Student: The site on the bacterial endoribonuclease YbeY mixes greasy side chains with histidines, exposed backbone and charges of both signs. How can a minibinder cover the nonpolar parts while satisfying the polar ones?

The target is: MSDNTFSLSSTIAHYPTFPYREMKDAILGKKYELSVAFVGTARAQKLNVAYRQKTYVPNVLSFPLDDAHGEIYLCPEIAYPEAKDFNLTKDGYIAFLFIHGLLHLKGHDHGATMEALEQRYMKRFNIA

The starting binder is: QKPLSKMTAYFGDGIRFELRDARLTIEAESPYGGSLYVEARVDLRTGEILEVLRLERRRKRIDIAYLFRLFRRMYRGMLRRLR

Co-folded model of the target and the binder:
């Protein structure tokens, strides 16, 4: 039996080590099907153009494909320089963006509830 | 030290900040069908919102106070990097 509710792929050489499946399971539940991809700036931009008609390079994209299926794309190259603005380590900021994406897929929008949940999960997984 | 005269920044999926002089524009979109457009006057020393000049929104899914806090966090971080 292969576990098909979580996949992680990368088109880039390096990305931070975190318990991505555990984080996904904690926020979305074990039955939610999540695909995570780490991508470079060119691919991130292409996705933003294709799916949102925006030309900037995004640091994270979250696609709620249906109630129990979604995708998250992360771009460390554009994200890493921003980490200091949030008083986070480079790796911690990637984890923060991942949590942000998970909460979007759970149905949260930008607001106080999402902000509080972000802080809770960052503490739970010891992210700095 | 000189405040930022122009700044464009993006956060995650669908938030754009643009600062020109003391005027901040925020555009935000939700994957669930909401949007928000705000123009505000900003204290360039602190990043605090002094006055909301224009507010347009579609559906109340996006919290304007969150956007102001996010902007302030990013703006103050950028100021620290310039020192």
């Amino acid at each position: 039996m292969s576990d098909n509710t979580f996949s992680l792929s990368s088109t880039i050489a390096h990305y931070p080590t975190f318990p991505y499946r555990e984080m996904k399971d904690a926020i979305l539940g074990k039955k939610y099907e999540l695909s995570v991809a780490f991508v470079g700036t060119a691919r991130a931009q292409k996705l933003n153009v294709a799916y949102r008609q925006k030309t900037y390079v995004p640091n994270v994209l979250s696609f709620p494909l249906d109630d129990a299926h979604g995708e998250i794309y992360l771009c460390p190259e554009i994200a890493y320089p921003e980490a200091k603005d949030f008083n986070l380590t480079k790796d911690g900021y990637i984890a923060f963006l991942f949590i942000h994406g998970l909460l979007h897929l759970k149905g949260h929008d930008h607001g106080a509830t999402m902000e509080a949940l972000e802080q809770r999960y960052m503490k739970r997984f010891n992210i700095a | 030290q000189k405040p930022l005269s122009k700044m464009t920044a993006y956060f995650g999926d669908g938030i754009r900040f643009e600062l020109r002089d003391a005027r901040l524009t925020i555009e935000a979109e939700s994957p669930y069908g909401g949007s928000l457009y705000v123009e505000a006057r900003v204290d360039l020393r602190t990043g605090e919102i002094l006055e909301v000049l224009r507010l347009e929104r579609r559906r109340k899914r996006i919290d304007i106070a969150y956007l102001f806090r996010l902007f302030r966090r990013m703006y103050r971080g950028m100021l620290r990097r310039l020192r």

Tutor: We can compare variants, each against the current lead. All structures and binding outcomes here are computed predictions, not measurements.

Student: Suppose I say that Asp63Ser/Arg73Lys/Gly77Arg in the binder would impair recognition. True?

Tutor: True, by prediction. In the starting binder, loop residue Asp63 pairs its backbone with the target's His110, while on the helix Arg73 holds the target's Phe86 and Gly77 grazes its Asp85. The variant has no reliable pose, so the cause is unclear. We keep the start.

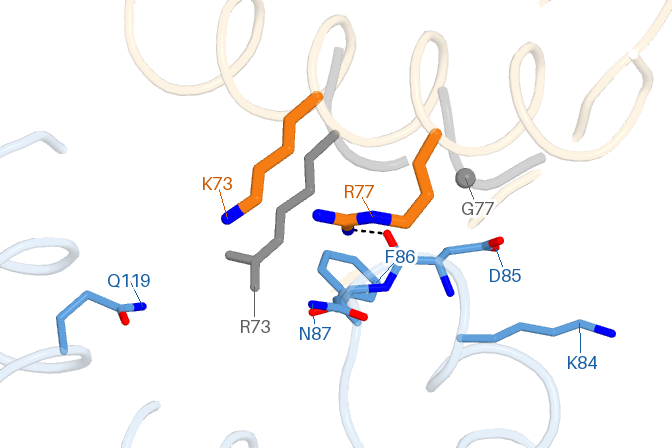
Gly77Arg and Arg73Lys near the target's Asp85 and Phe86, with old side chains gray, new ones orange and target residues blue. The close-ups each come from a single predicted structure, whose polar contacts are dashed; a bond that most other predictions lack is treated as absent in the text.

Student: We are choosing what to keep, so should Phe11Trp/Gly12Leu bind worse?

Tutor: No, it is predicted to bind about the same. Phe11, on the first strand, lies against the target's Phe86, Phe96, Leu97 and His100. In the variant, Leu12 takes over most of that patch, and Trp11 inherits Gly12's backbone hydrogen bond to the target's Asn59. The segment seems to slip by one residue. The lead stays.

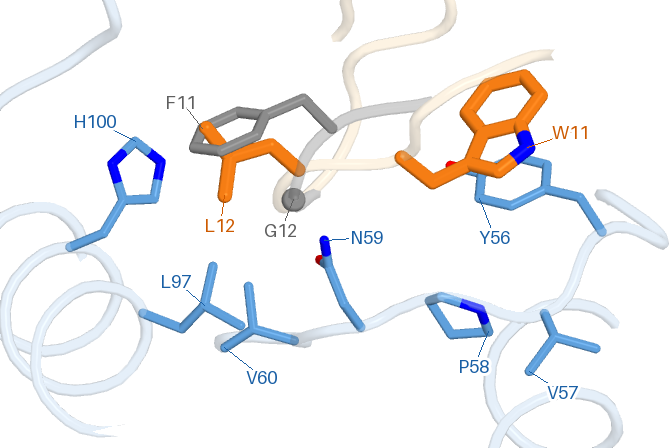
Phe11Trp/Gly12Leu with the target's Tyr56, Asn59, Leu97 and His100.

Student: Is binding impaired by Phe11Trp alone?

Tutor: Not at all; the prediction improves. Trp11 keeps phenylalanine's partners and adds a hydrogen bond to the target's Tyr93. An indole offers a broad face and an NH donor, which probably suits this greasy patch with polar edges. This becomes the current lead.

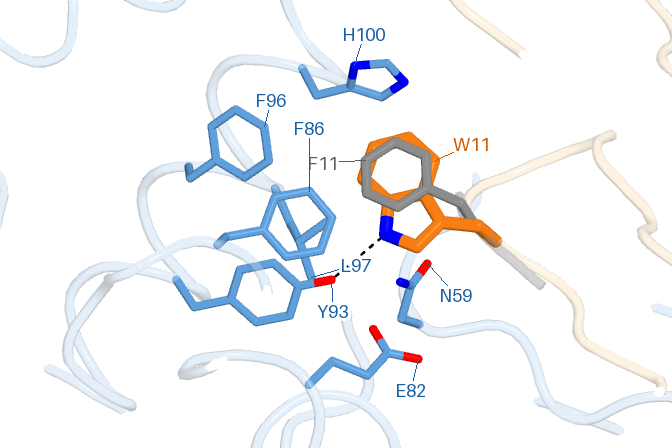
Phe11Trp among the target's Phe86, Tyr93, Phe96, Leu97 and His100.

Student: Explain what Arg69Tyr does to binding.

Tutor: It sharply impairs predicted binding. Arg69, on the binder's helix, forms a salt bridge with the target's Glu115. Neutral tyrosine cannot, which may be why no convincing pose emerges. Arg69 stays.

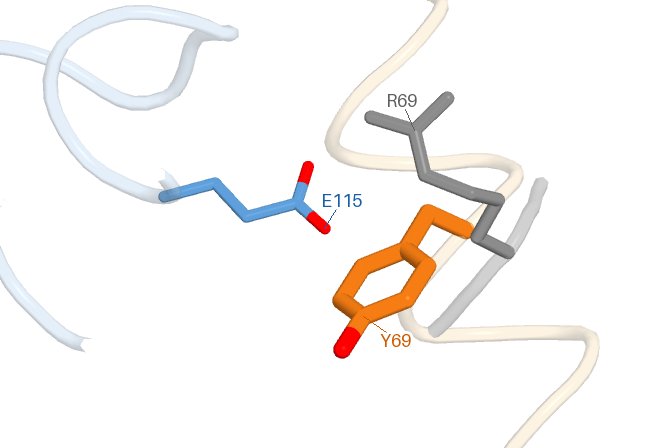
Arg69Tyr beside the target's Glu115.

Student: Gly14His/Tyr66Leu/Arg81Glu would impair recognition. True?

Tutor: True, and heavily, in the prediction. Strand residue Gly14 has little contact, but on the helix Tyr66 rests on the target's His110, Gly111 and Glu115, and Arg81 pairs with its Asp85. A lost ring or a reversed charge could each hurt, but the pose is too uncertain to say. We discard it.

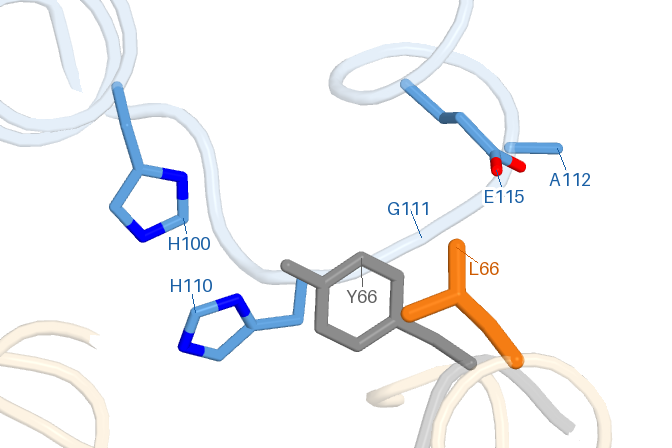
Tyr66Leu near the target's His110, Gly111 and Glu115.

Student: Should Arg73Asp bind worse than the current lead?

Tutor: Yes, far worse by prediction, with no dependable pose. Arg73 lies against the target's Asp85 and Phe86. Aspartate probably lacks the reach to cover the ring, and it puts an acid near an acid. We keep arginine.

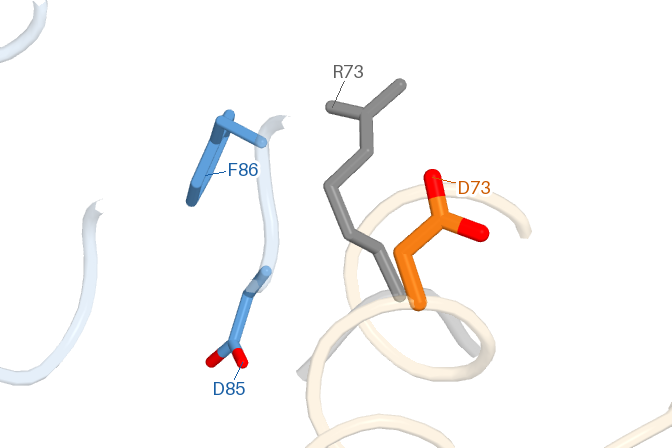
Arg73Asp, laid onto the earlier design's pose, beside the target's Asp85 and Phe86.

Student: Is binding impaired by Asp13Glu/Ser30Asn?

Tutor: Yes, in the model. Glu13, in a loop, keeps hydrogen bonding to the target's Ser62 but loses Asp13's backbone bond to its Arg52. Strand residue Asn30 still bonds to the target's Asp109, while the binder's Tyr32 stops pressing on the target's His104. The longer side chains may nudge these loops out of place. Neither is kept.

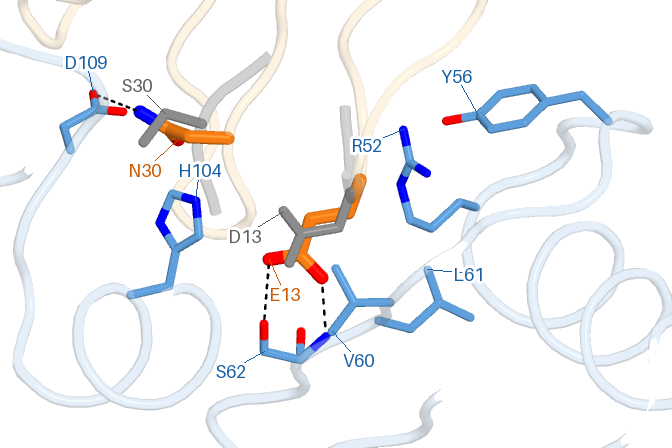
Asp13Glu/Ser30Asn with the target's Arg52, Ser62, His104 and Asp109.

Student: What does Pro3Ala/Gly14Leu/Pro31Tyr do?

Tutor: It enhances predicted binding. Loop residue Pro31 touches only the target's Pro64, whereas Tyr31 also reaches its Arg52, Ser62 and His104 and hydrogen bonds to the Ser62 backbone. Leu14 meets the target's His110, and position 3 has no steady contact. The binder's Asp13 trades its Ser62 bonds for a salt bridge with Arg52. Fuller packing probably helps, though credit cannot be divided. All three enter the current lead.

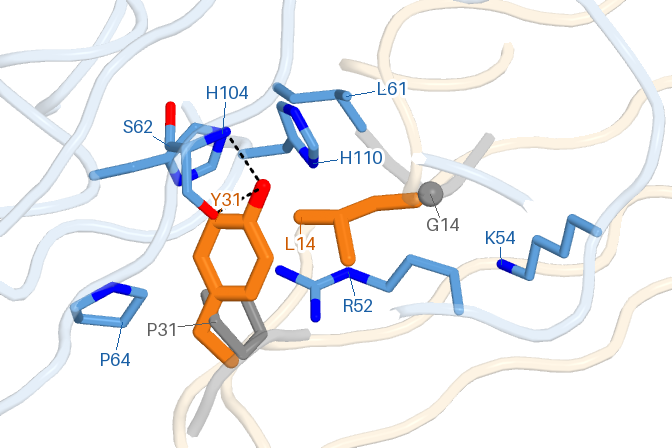
Pro31Tyr and Gly14Leu with the target's Arg52, Ser62, Pro64, His104 and His110.

Student: Ser30Arg would impair recognition. Is that so?

Tutor: It is, with a large predicted loss. Ser30 hydrogen bonds to the target's Asp109. Arginine offers the complementary charge, yet no trustworthy pose results, perhaps because it is too bulky here. Serine stays.

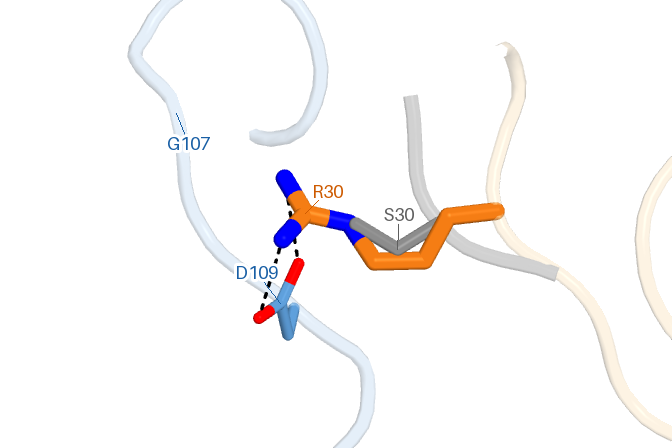
Ser30Arg near the target's Gly107 and Asp109.

Student: Would Tyr32Phe/Arg73Tyr bind worse?

Tutor: Yes, the model makes it much worse. Loop residue Tyr32 contacts the target's Pro64, His104 and Gly107 and hydrogen bonds to the His104 backbone; Phe32 keeps only Gly107. Tyr73 merely brushes the target's Asp85 and loses its Phe86. Either could matter, and we keep neither.

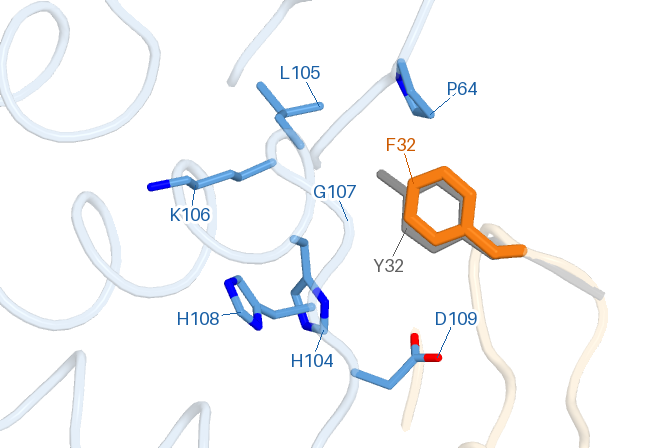
Tyr32Phe near the target's Pro64, His104 and Gly107.

Student: Does Leu55Val/Met74Ile/Met78Arg impair binding?

Tutor: No, it enhances it in the prediction. Strand position 55 has no steady contact, and on the helix Ile74 and Arg78 only skim the area around the target's Asp85. Elsewhere, the binder's Trp11 gains a hydrogen bond to the target's His100 and contact with its His110. The benefit may be indirect, as the substituted residues' contacts explain little. This is now the current lead.

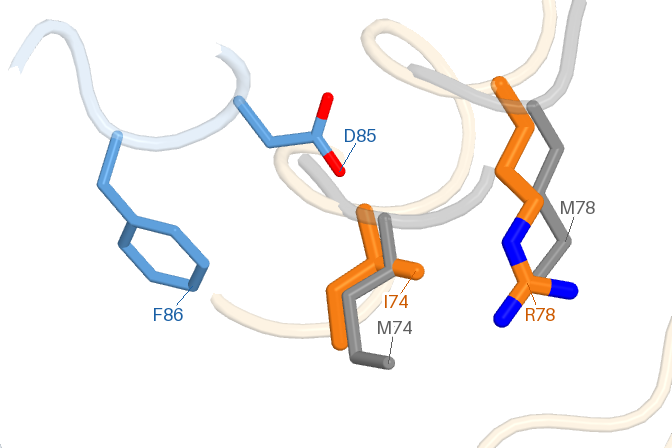
Met74Ile and Met78Arg near the target's Asp85 and Phe86.

Student: Explain what Tyr32Phe does by itself.

Tutor: It greatly weakens modelled binding. Without the hydroxyl, the hydrogen bond to the target's His104 backbone goes, along with packing on that residue. The binder's Trp11, Gly12 and Asp13 also lose hydrogen bonds, suggesting that this hydroxyl helps seat the whole binder. We retain Tyr32.

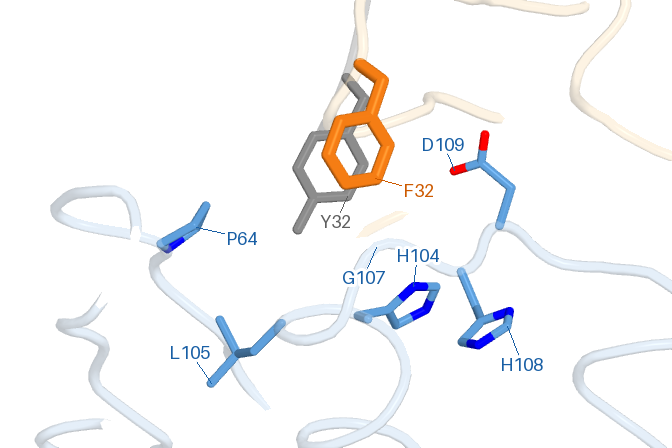
Tyr32Phe beside the target's His104 and Gly107.

Student: Asp13Ser/Arg61Trp/Arg73Ala would impair recognition. True?

Tutor: True, severely so by prediction. The binder's loop residues Asp13 and Arg61 form salt bridges with the target's Arg52 and Asp109 respectively, and Arg73 covers its Asp85 and Phe86. All three charges vanish and no credible pose remains, so blame cannot be assigned. The lead stands.

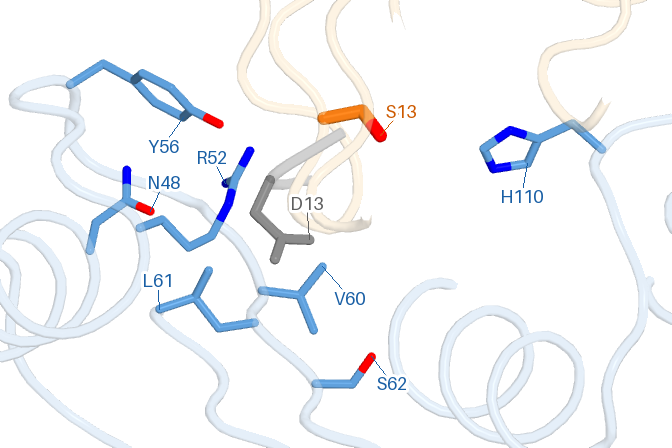
Asp13Ser near the target's Arg52, Leu61 and Ser62.

Student: Should Tyr66Phe bind worse than the current lead?

Tutor: Yes, it is predicted to be far worse. Phe66 touches the same target residues as tyrosine: His110, Gly111 and Glu115. The binder's Asp13 loses a backbone bond to the target's Lys54, but the contacts don't explain so large a drop. Tyrosine stays.

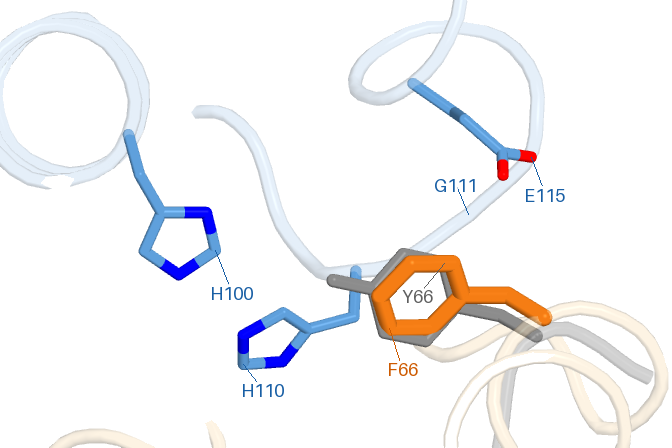
Tyr66Phe against the target's His110, Gly111 and Glu115.

Student: Is binding impaired by Ser30Arg on this newer lead?

Tutor: Yes, the predicted loss is again large. Arg30 does replace serine's hydrogen bond with a salt bridge to the target's Asp109, but the binder's Tyr32 loses its hold on the target's His104. The long side chain seems to buy a charge pair at the cost of a more valuable contact. We keep serine.

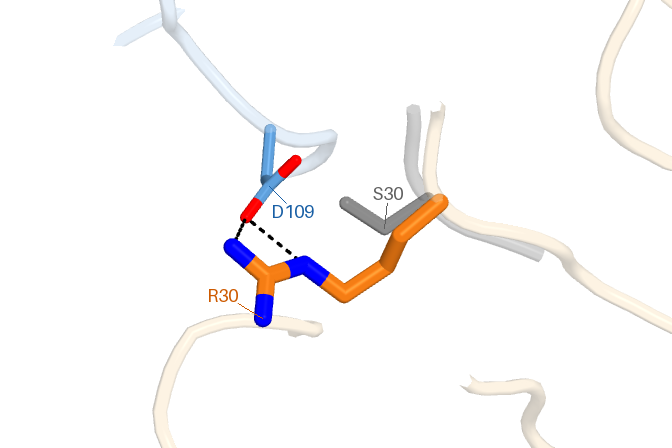
Ser30Arg beside the target's Asp109.

Student: What does Tyr10Ile/Tyr31Pro do?

Tutor: It strongly impairs computed binding. Strand residue Ile10 still rests on the target's Tyr56, but Pro31 keeps only the target's His104, giving up its Arg52, Ser62 and Pro64. The binder's Trp11 also slips off the target's Leu97 and His100. That fits a useful role for Tyr31 without isolating it. Both tyrosines stay.

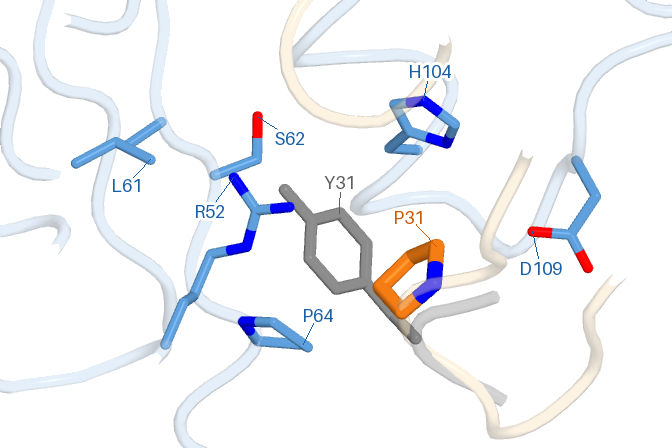
Tyr31Pro near the target's Arg52, Ser62, Pro64 and His104.

Student: Ile15Val/Asp63Glu would impair recognition. True?

Tutor: Not true; recognition is predicted to improve. On its strand, Val15 touches the target's His110 more lightly than isoleucine does. Glu63 keeps the backbone pairing with His110 and the contact with the target's Gly111, and adds a hydrogen bond to its Ala112 backbone. Glutamate's extra reach may be what helps, though neither substitution is seen alone. Both are kept.

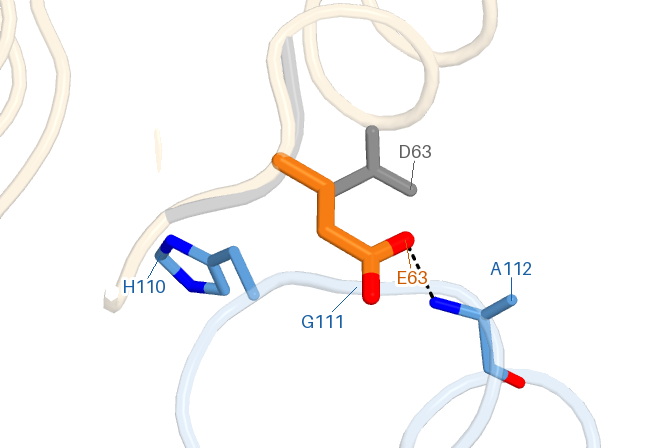
Asp63Glu with the target's His110, Gly111 and Ala112.

Student: Which design comes out best overall?

Tutor: That last one, which carries Pro3Ala/Phe11Trp/Gly14Leu/Ile15Val/Pro31Tyr/Leu55Val/Asp63Glu/Met74Ile/Met78Arg. It is predicted to bind far better than the start, with a confidently modelled interface.

Its sequence is: QKALSKMTAYWGDLVRFELRDARLTIEAESYYGGSLYVEARVDLRTGEILEVLRVERRRKRIEIAYLFRLFRRIYRGRLRRLR

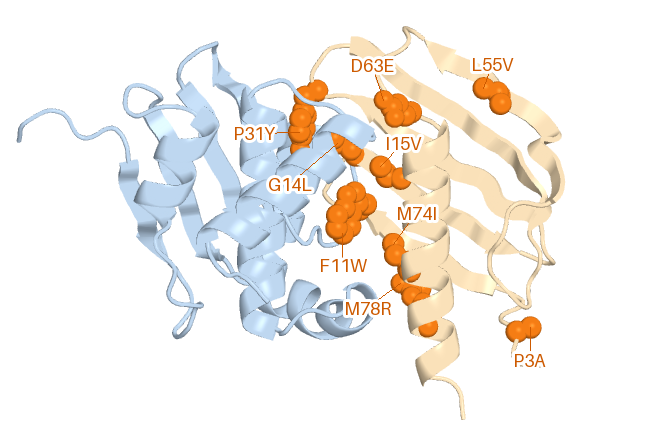
The final complex, with the target pale blue, the binder pale orange and side chains that differ from the start as orange spheres.

Student: So what does this target want from a binder?

Tutor: The predictions favor aromatics that also carry a polar group: Trp11 in the target's patch around Phe96, Leu97 and His100, Tyr32 at its His104 backbone, and Tyr66 by its His110. Tyr31, Leu14 and Glu63 look useful too, though each arrives with other substitutions.

Around these, the favored binder matches charges, with Asp13 facing the target's Arg52, and Arg61, Arg69 and Arg73 facing its Asp109, Glu115 and Asp85 respectively. Binder position 30 appears to want a small hydrogen-bonding side chain such as serine.

The predictions argue against removing the hydroxyl at binder position 32 or 66, replacing Arg69 with tyrosine, putting an acid at 73, or crowding position 30 with arginine, even for a new salt bridge.